# Changing a minibinder for a pyrophosphokinase

The target is 2-amino-4-hydroxy-6-hydroxymethyldihydropteridine pyrophosphokinase from Bacteroidales.

Target sequence: MAIVYLSLGSNLGDRHSLLSAALEMLQTRVGRLLTLSRFYETEPWGFESPHPFLNAVVALRSELKPQDILHITQAIERELGRTQKSNGGVYHDRPIDIDILLHSVYPKVQSPELELPHPQMWQRDFVRMPLSDVAPWLHPEAPTPNL

Starting binder: MSLKEIENYLKAMNGKNPMVRIIDGDIVLQIQSSYDSNKKKIYYIPFLTSEKAFPIKLVTSLKKGLRIYKALRDKAKELKQ

All structures and outcomes here come from computational prediction, and no binding was measured.

## The loops and central strands

What do the binder changes S50F, E51R and P55V do? All lie in loops, where Ser50 grazes target Arg32, Pro55 grazes target Glu24 and Glu51 has no lasting contact.

The variant ranks far worse than its parent, the leading design, which at this point is the starting binder. It cannot be placed reliably on the target, and the faint original contacts do not explain why.

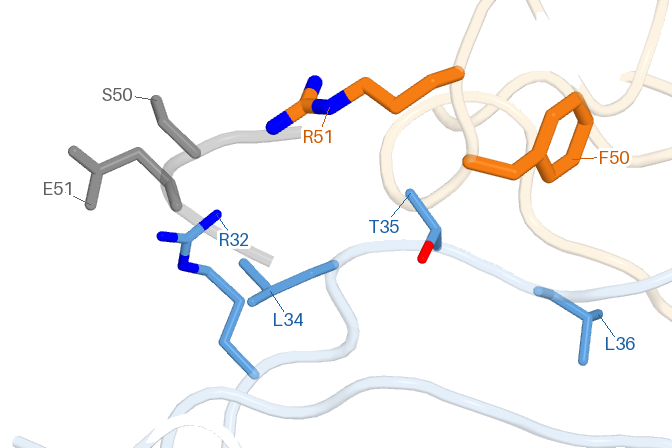
E51R and S50F overlaid on the parent's pose near target Arg32 and Leu34, with old side chains gray, new ones orange and target residues blue. Throughout, dashed lines are the polar contacts of just the one model drawn; the text goes by what most predictions agree on, which may be fewer bonds.

How do the strand changes V28I, Y35F and I42V fare? Val28 brushes target Leu34, Tyr35 brushes target Arg15, His16 and Glu41, and Ile42 rests against that histidine.

They rank worse, and the pose becomes uncertain. Shortening Ile42 may loosen the fit, though all three changes are suspects.

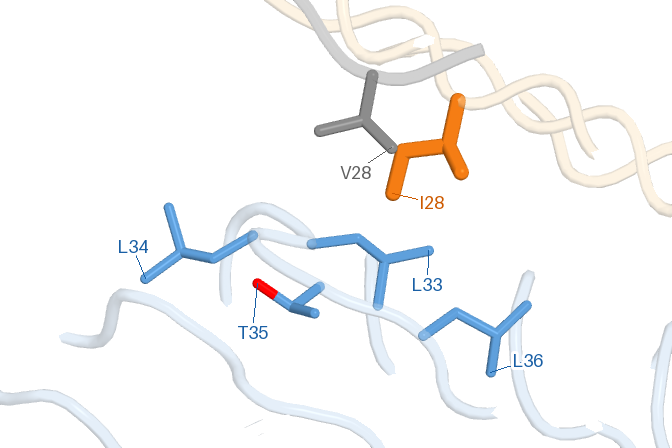
V28I beside target Leu33 to Leu36.

What follows from D26S, D36V and I56Y? Asp26 skims target Arg32, Asp36 skims target Arg15 and His16, and the loop residue Ile56 leans on the target helix at Ser20.

Predicted affinity falls sharply, with no dependable pose. Losing two acids near arginines could contribute, as could crowding the helix with a ring.

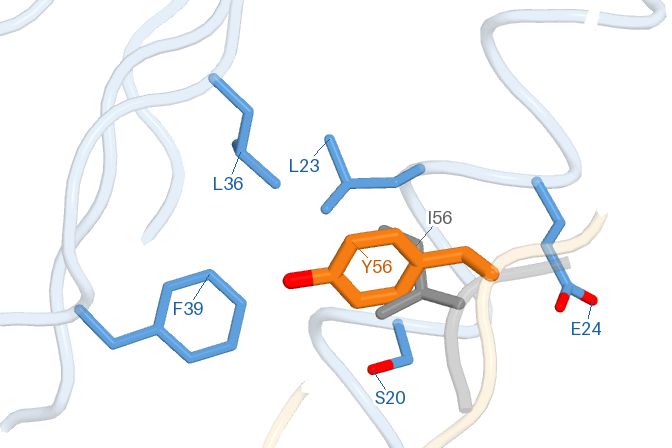
I56Y overlaid on the parent's pose near target Ser20, Leu23 and Glu24.

Do Q30E, Q32E and P46K suit the central strands? Gln30 hydrogen-bonds to the backbone of target Leu36, Pro46 sits against that leucine, and Gln32 lies along target Arg38.

The set is predicted to be strongly deleterious, leaving the placement unresolved. Glutamate cannot donate a hydrogen bond as glutamine does, and burying new charges may be costly.

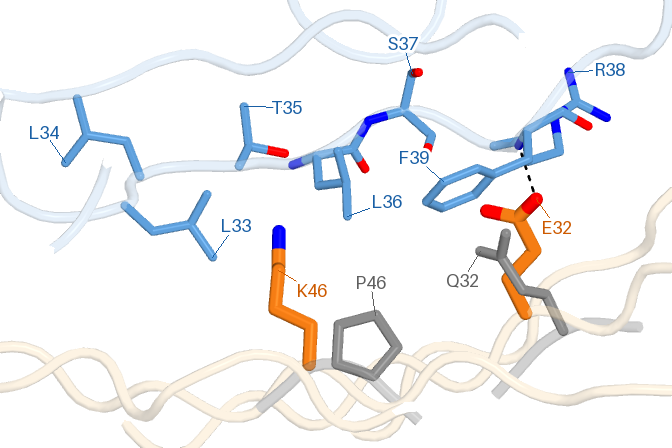
Q32E and P46K beside target Leu33 to Phe39.

## Facing the target helix

What happens with Y35F, S50I and I56F? Tyr35 lightly touches target Arg15, His16 and Glu41, Ser50 just reaches target Arg32, and Ile56 contacts target Ser20.

This variant ranks far worse and has no trustworthy pose. A ring at 56 may again fit poorly, although Y35F also recurs from an earlier losing variant.

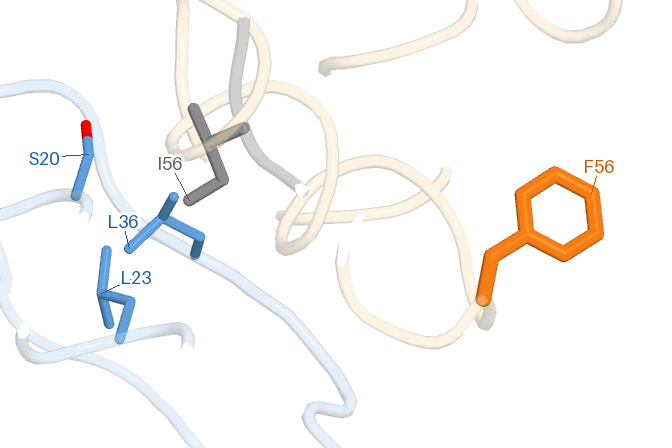
I56F overlaid on the parent's pose near target Ser20, Leu23 and Leu36.

How does the binder respond to F54W, P55A and L58F? In this loop, Phe54 has no persistent contact, Pro55 grazes target Glu24 and Leu58 rests on target His16.

Predicted affinity falls steeply, and the binding mode is unclear. Larger rings and the loss of a rigid proline might reshape the loop.

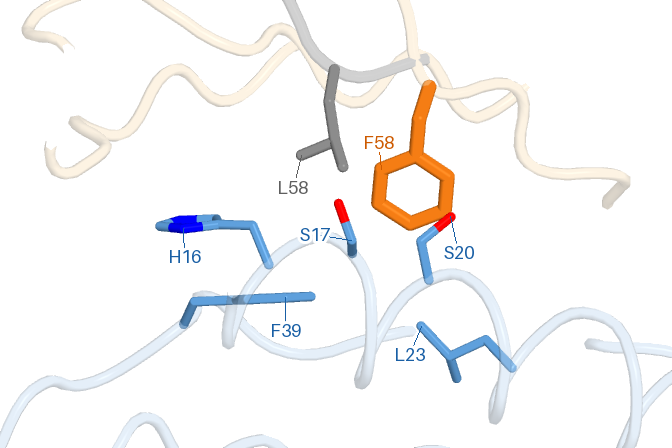
L58F near target His16, Ser17 and Ser20.

What about E5G, S37K and L58S? Glu5 sits in the first helix without a regular target partner, Ser37 brushes target Arg15, and Leu58 meets target His16.

The combination ranks worse, without a credible placement. Serine offers the histidine little nonpolar surface, and glycine may destabilize the binder's helix.

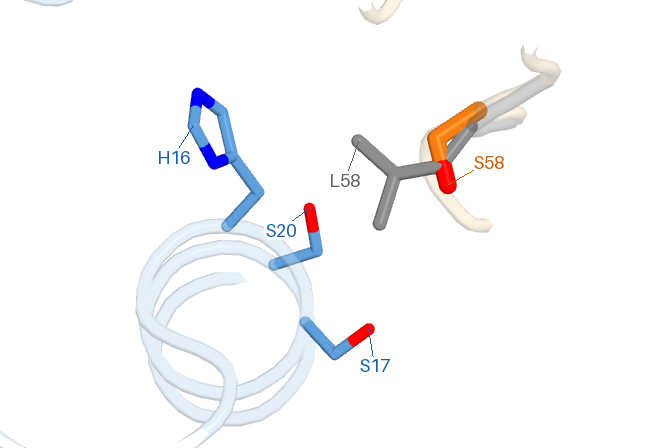
L58S overlaid on the parent's pose near target His16, Ser17 and Ser20.

Where do Q32L, Y35H and I56H lead? Gln32 contacts target Arg38 and Ile56 target Ser20, while Tyr35 skims target Arg15, His16 and Glu41.

They are predicted to be highly deleterious, and the pose is unreliable. Tyrosine, phenylalanine and histidine at 56 have all accompanied large losses, suggesting that rings fit poorly there, though none is tested alone.

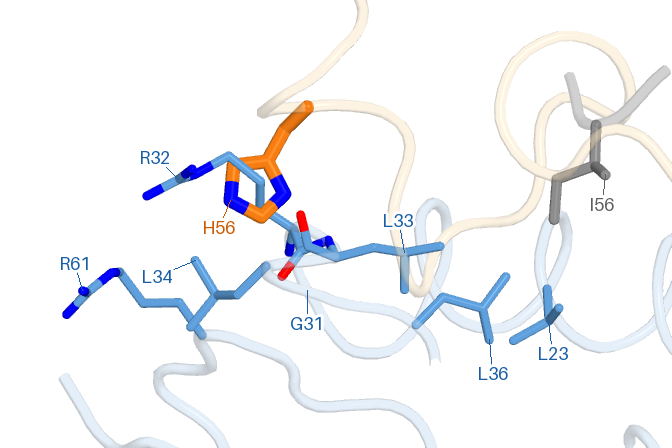
I56H overlaid on the parent's pose near target Leu23, Leu33 and Leu36.

What is the effect of Y44E, E51L and L58V? Tyr44, on the third strand, lies against target His16 and Phe39. Leu58 shares that histidine, and Glu51 has no consistent partner.

Predicted affinity falls, and no clear pose emerges. Trading an aromatic contact for a charge beside phenylalanine is a plausible cause.

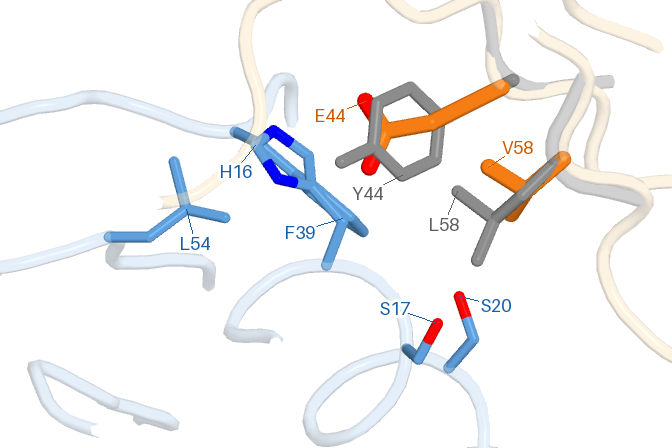
Y44E and L58V overlaid on the parent's pose near target His16 and Phe39.

## Around the target's Arg38 and Glu41

How do N8R, M19W and S37R compare with the parent? Asn8, in the first helix, has no regular contact. Met19, on the first strand, lies against target Arg38, and the loop residue Ser37 grazes target Arg15.

The variant ranks far better and becomes the parent. Trp19 spreads across target Ser37, Arg38 and Asp133. Binder Arg37 forms salt bridges with target Glu41 and Glu43 and touches target Pro52, while Arg8 stays out of contact. A broad ring and a complementary charge probably help, but their shares cannot be separated.

The pose also shifts. Binder Gln32 gains a hydrogen bond to the backbone of target Phe39, and binder Asp36 pairs with target Arg15, though it nears the like charge of target Asp14. Binder Ile42, Tyr44 and Pro46 lose their respective contacts with target His16, Phe39 and Leu36.

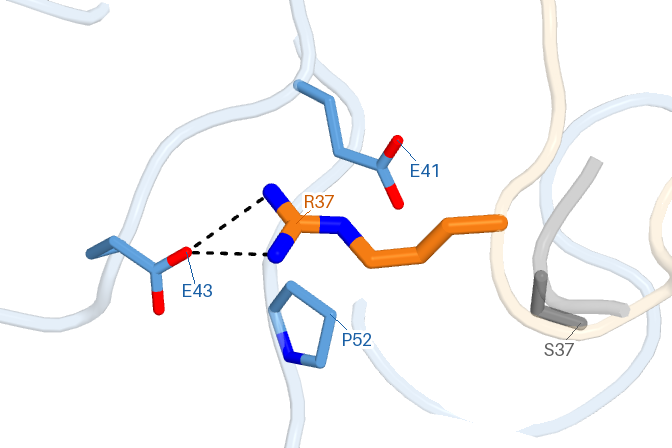
S37R near target Glu41, Glu43 and Pro52, with the old binder overlaid on the new pose.

What do N38K, L58V and K80R do to this parent? Asn38 brushes target Arg15 and Pro52, Leu58 covers target His16, Ser17 and Ser20, and Lys80, in the second helix, has no lasting contact.

Predicted affinity rises, and all three changes are carried forward. Val58 keeps only the histidine contact, and neither Lys38 nor Arg80 holds on to the target. Binder Gln32 now rests on target Phe39, binder Arg37 gains a backbone hydrogen bond to target Glu41, and binder Asp36 escapes target Asp14. These adjustments may explain the gain. L58V also appeared in a losing variant, so its value may depend on the pose and the accompanying changes.

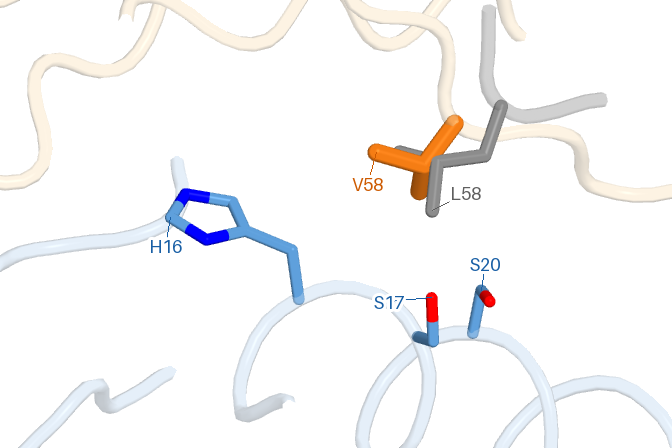
L58V beside target His16, Ser17 and Ser20.

## The third strand and Asp36

How does the parent take D36N, I45Y and F47L? Asp36 forms a salt bridge with target Arg15 but sits near target Glu41. On the third strand, Ile45 contacts target Phe39, and Phe47 covers target Leu33 and Leu36.

The variant ranks far worse. Asn36 and Tyr45 both hydrogen-bond to target His16, and Leu47 still reaches both leucines. However, the Arg15 salt bridge is gone and binder Arg37 loses contacts with target Glu41, which may outweigh the new bonds.

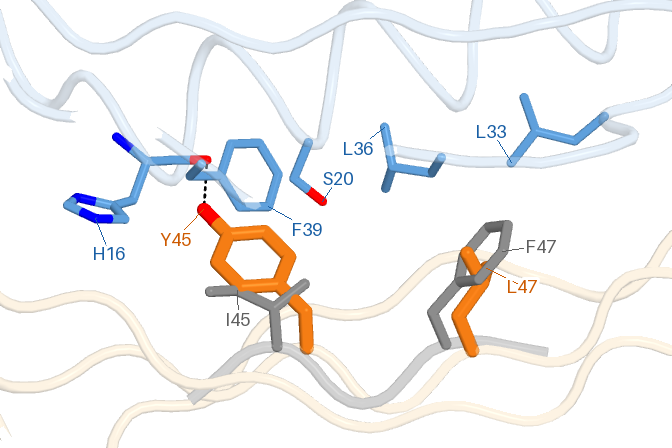
I45Y and F47L near target His16, Leu33, Leu36 and Phe39.

What comes of V28S, D36H and A53L? Val28 skims target Leu34 and Thr35, Asp36 pairs with target Arg15, and Ala53 just reaches target Gln27.

Together they are predicted to be deleterious. Ser28 remains marginal, Leu53 settles against Gln27, and His36 hydrogen-bonds to Arg15. That bond may be a poor substitute for a charge pair, and binder Gln32 also stops resting on target Phe39.

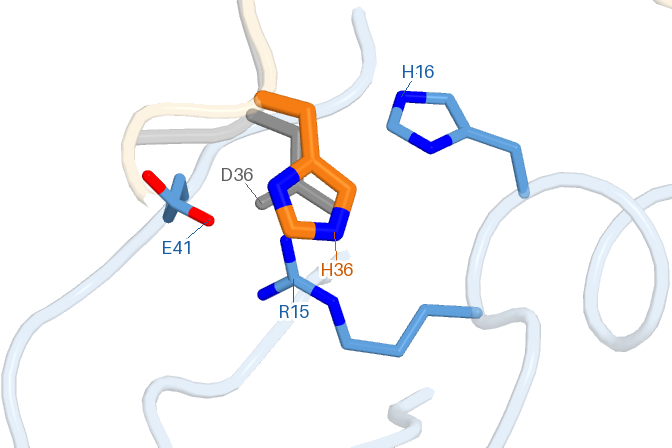
D36H near target Arg15, His16 and Glu41.

How do D36N, F47Y and F54Y rank? Asp36 supplies the salt bridge to target Arg15, Phe47 lies on target Leu33 and Leu36, and the backbone of Phe54 hydrogen-bonds to target Gln27.

They rank far worse. Tyr47 keeps both leucines, but Asn36 only grazes Arg15 and Tyr54 loses the hydrogen bond. Every replacement of Asp36 has come with a loss, suggesting that its charge matters.

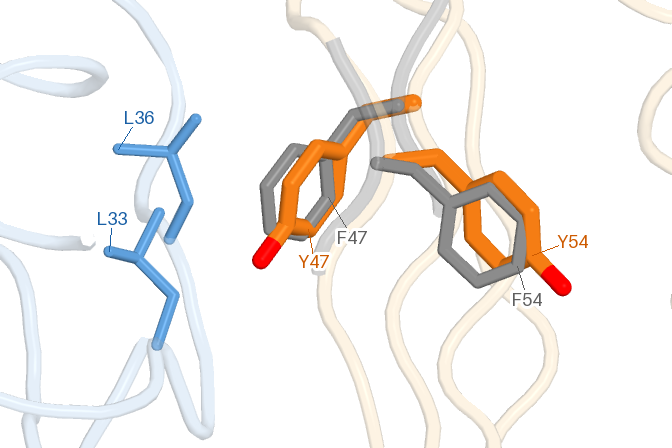
F47Y and F54Y, with target Leu33 and Leu36.

## Along the target's Leu36 to Glu43

What results from Q30N, K39A and F54M? Gln30 hydrogen-bonds to the backbone of target Leu36, Lys39 brushes target Gly13 and Asp14, and Phe54 bonds through its backbone to target Gln27.

Predicted affinity falls. Met54 preserves that bond, but Asn30 and Ala39 are out of contact. Binder Arg21 swings from target Asp133 to target Thr35 and Leu36, and binder Gln32 loses its bond to target Phe39. Asparagine may be too short to hold the original arrangement.

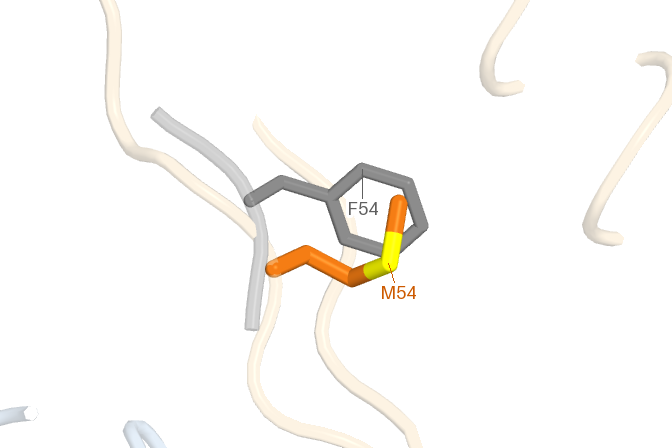
F54M, with no target residue close enough to be drawn.

What if Q30N is combined with R37L and A53L? Gln30 bonds to target Leu36, Arg37 contacts target Glu41 and forms a salt bridge with target Glu43, and Ala53 grazes target Gln27.

This variant ranks worse. Leu37 keeps the Glu41 contacts but cannot form the salt bridge, while Leu53 reaches target Gln27 and Arg32. Asn30 again loses contact, and binder Arg21 and Gln32 rearrange as before, which implicates the shared Q30N.

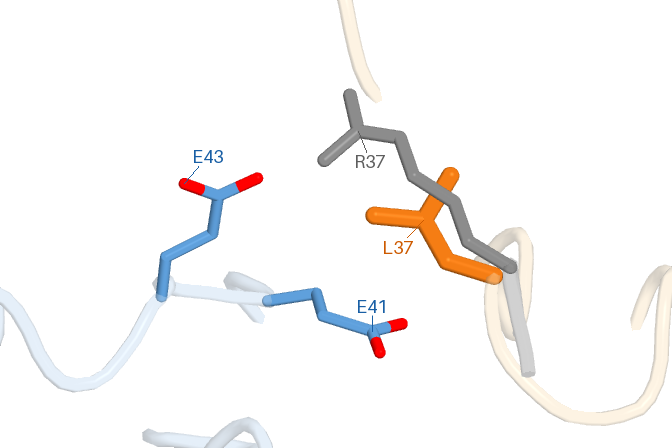
R37L beside target Glu41 and Glu43.

What is predicted for W19V, K39T and L66I? Trp19 spans target Ser37, Arg38 and Asp133, Lys39 skims target Gly13 and Asp14, and Leu66, in the second helix, has no regular target partner.

Predicted affinity falls sharply. Val19 reaches only Arg38, Thr39 and Ile66 make no lasting contact, and binder Gln32 loses its hold on target Arg38 and Phe39. Removing the broad ring is the likeliest cause, though it is not isolated.

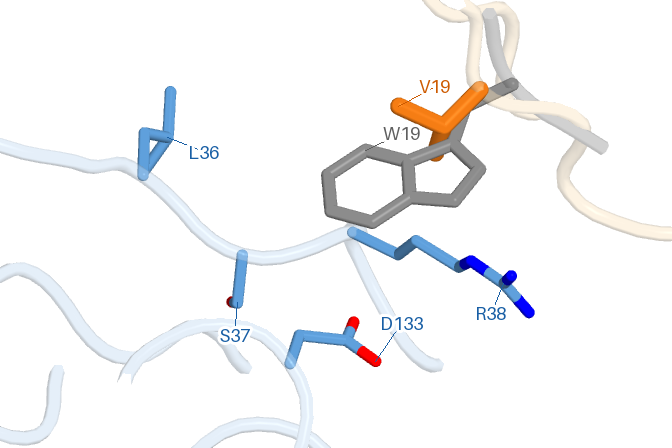
W19V near target Ser37, Arg38 and Asp133.

## What the target wants

The best design carries N8R, M19W, S37R, N38K, L58V and K80R. It ranks far better than the start, and its interface is predicted with confidence.

Final binder: MSLKEIERYLKAMNGKNPWVRIIDGDIVLQIQSSYDRKKKKIYYIPFLTSEKAFPIKVVTSLKKGLRIYKALRDKAKELRQ

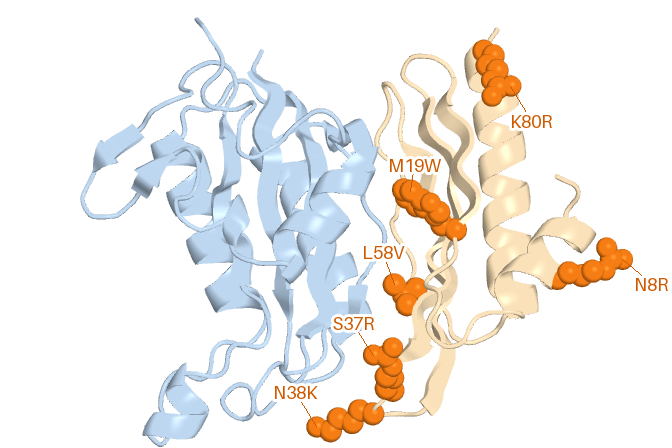
The final complex, with the target pale blue, the binder pale orange and the changed side chains as orange spheres.

The predictions favor a broad aromatic at binder position 19, over target Arg38, and glutamines at 30 and 32 that reach the backbone of target Leu36 and Phe39. They also favor two complementary charges: binder Asp36 for target Arg15, and binder Arg37 for target Glu43.

Nonpolar side chains carry much of the rest. Binder Ile45 meets target Phe39, and binder Phe47 covers target Leu33 and Leu36. Along the target helix, the preferred design has aliphatic residues at 56 and 58, with binder Ser34 and Tyr43 also engaging target His16.

The predictions argue against shrinking Trp19 or Gln30, neutralizing Asp36 or Arg37 and, at least in the starting pose, placing a ring at 56 or charges at the central strand contacts. Because every variant combines several changes, these preferences remain inferences about individual positions.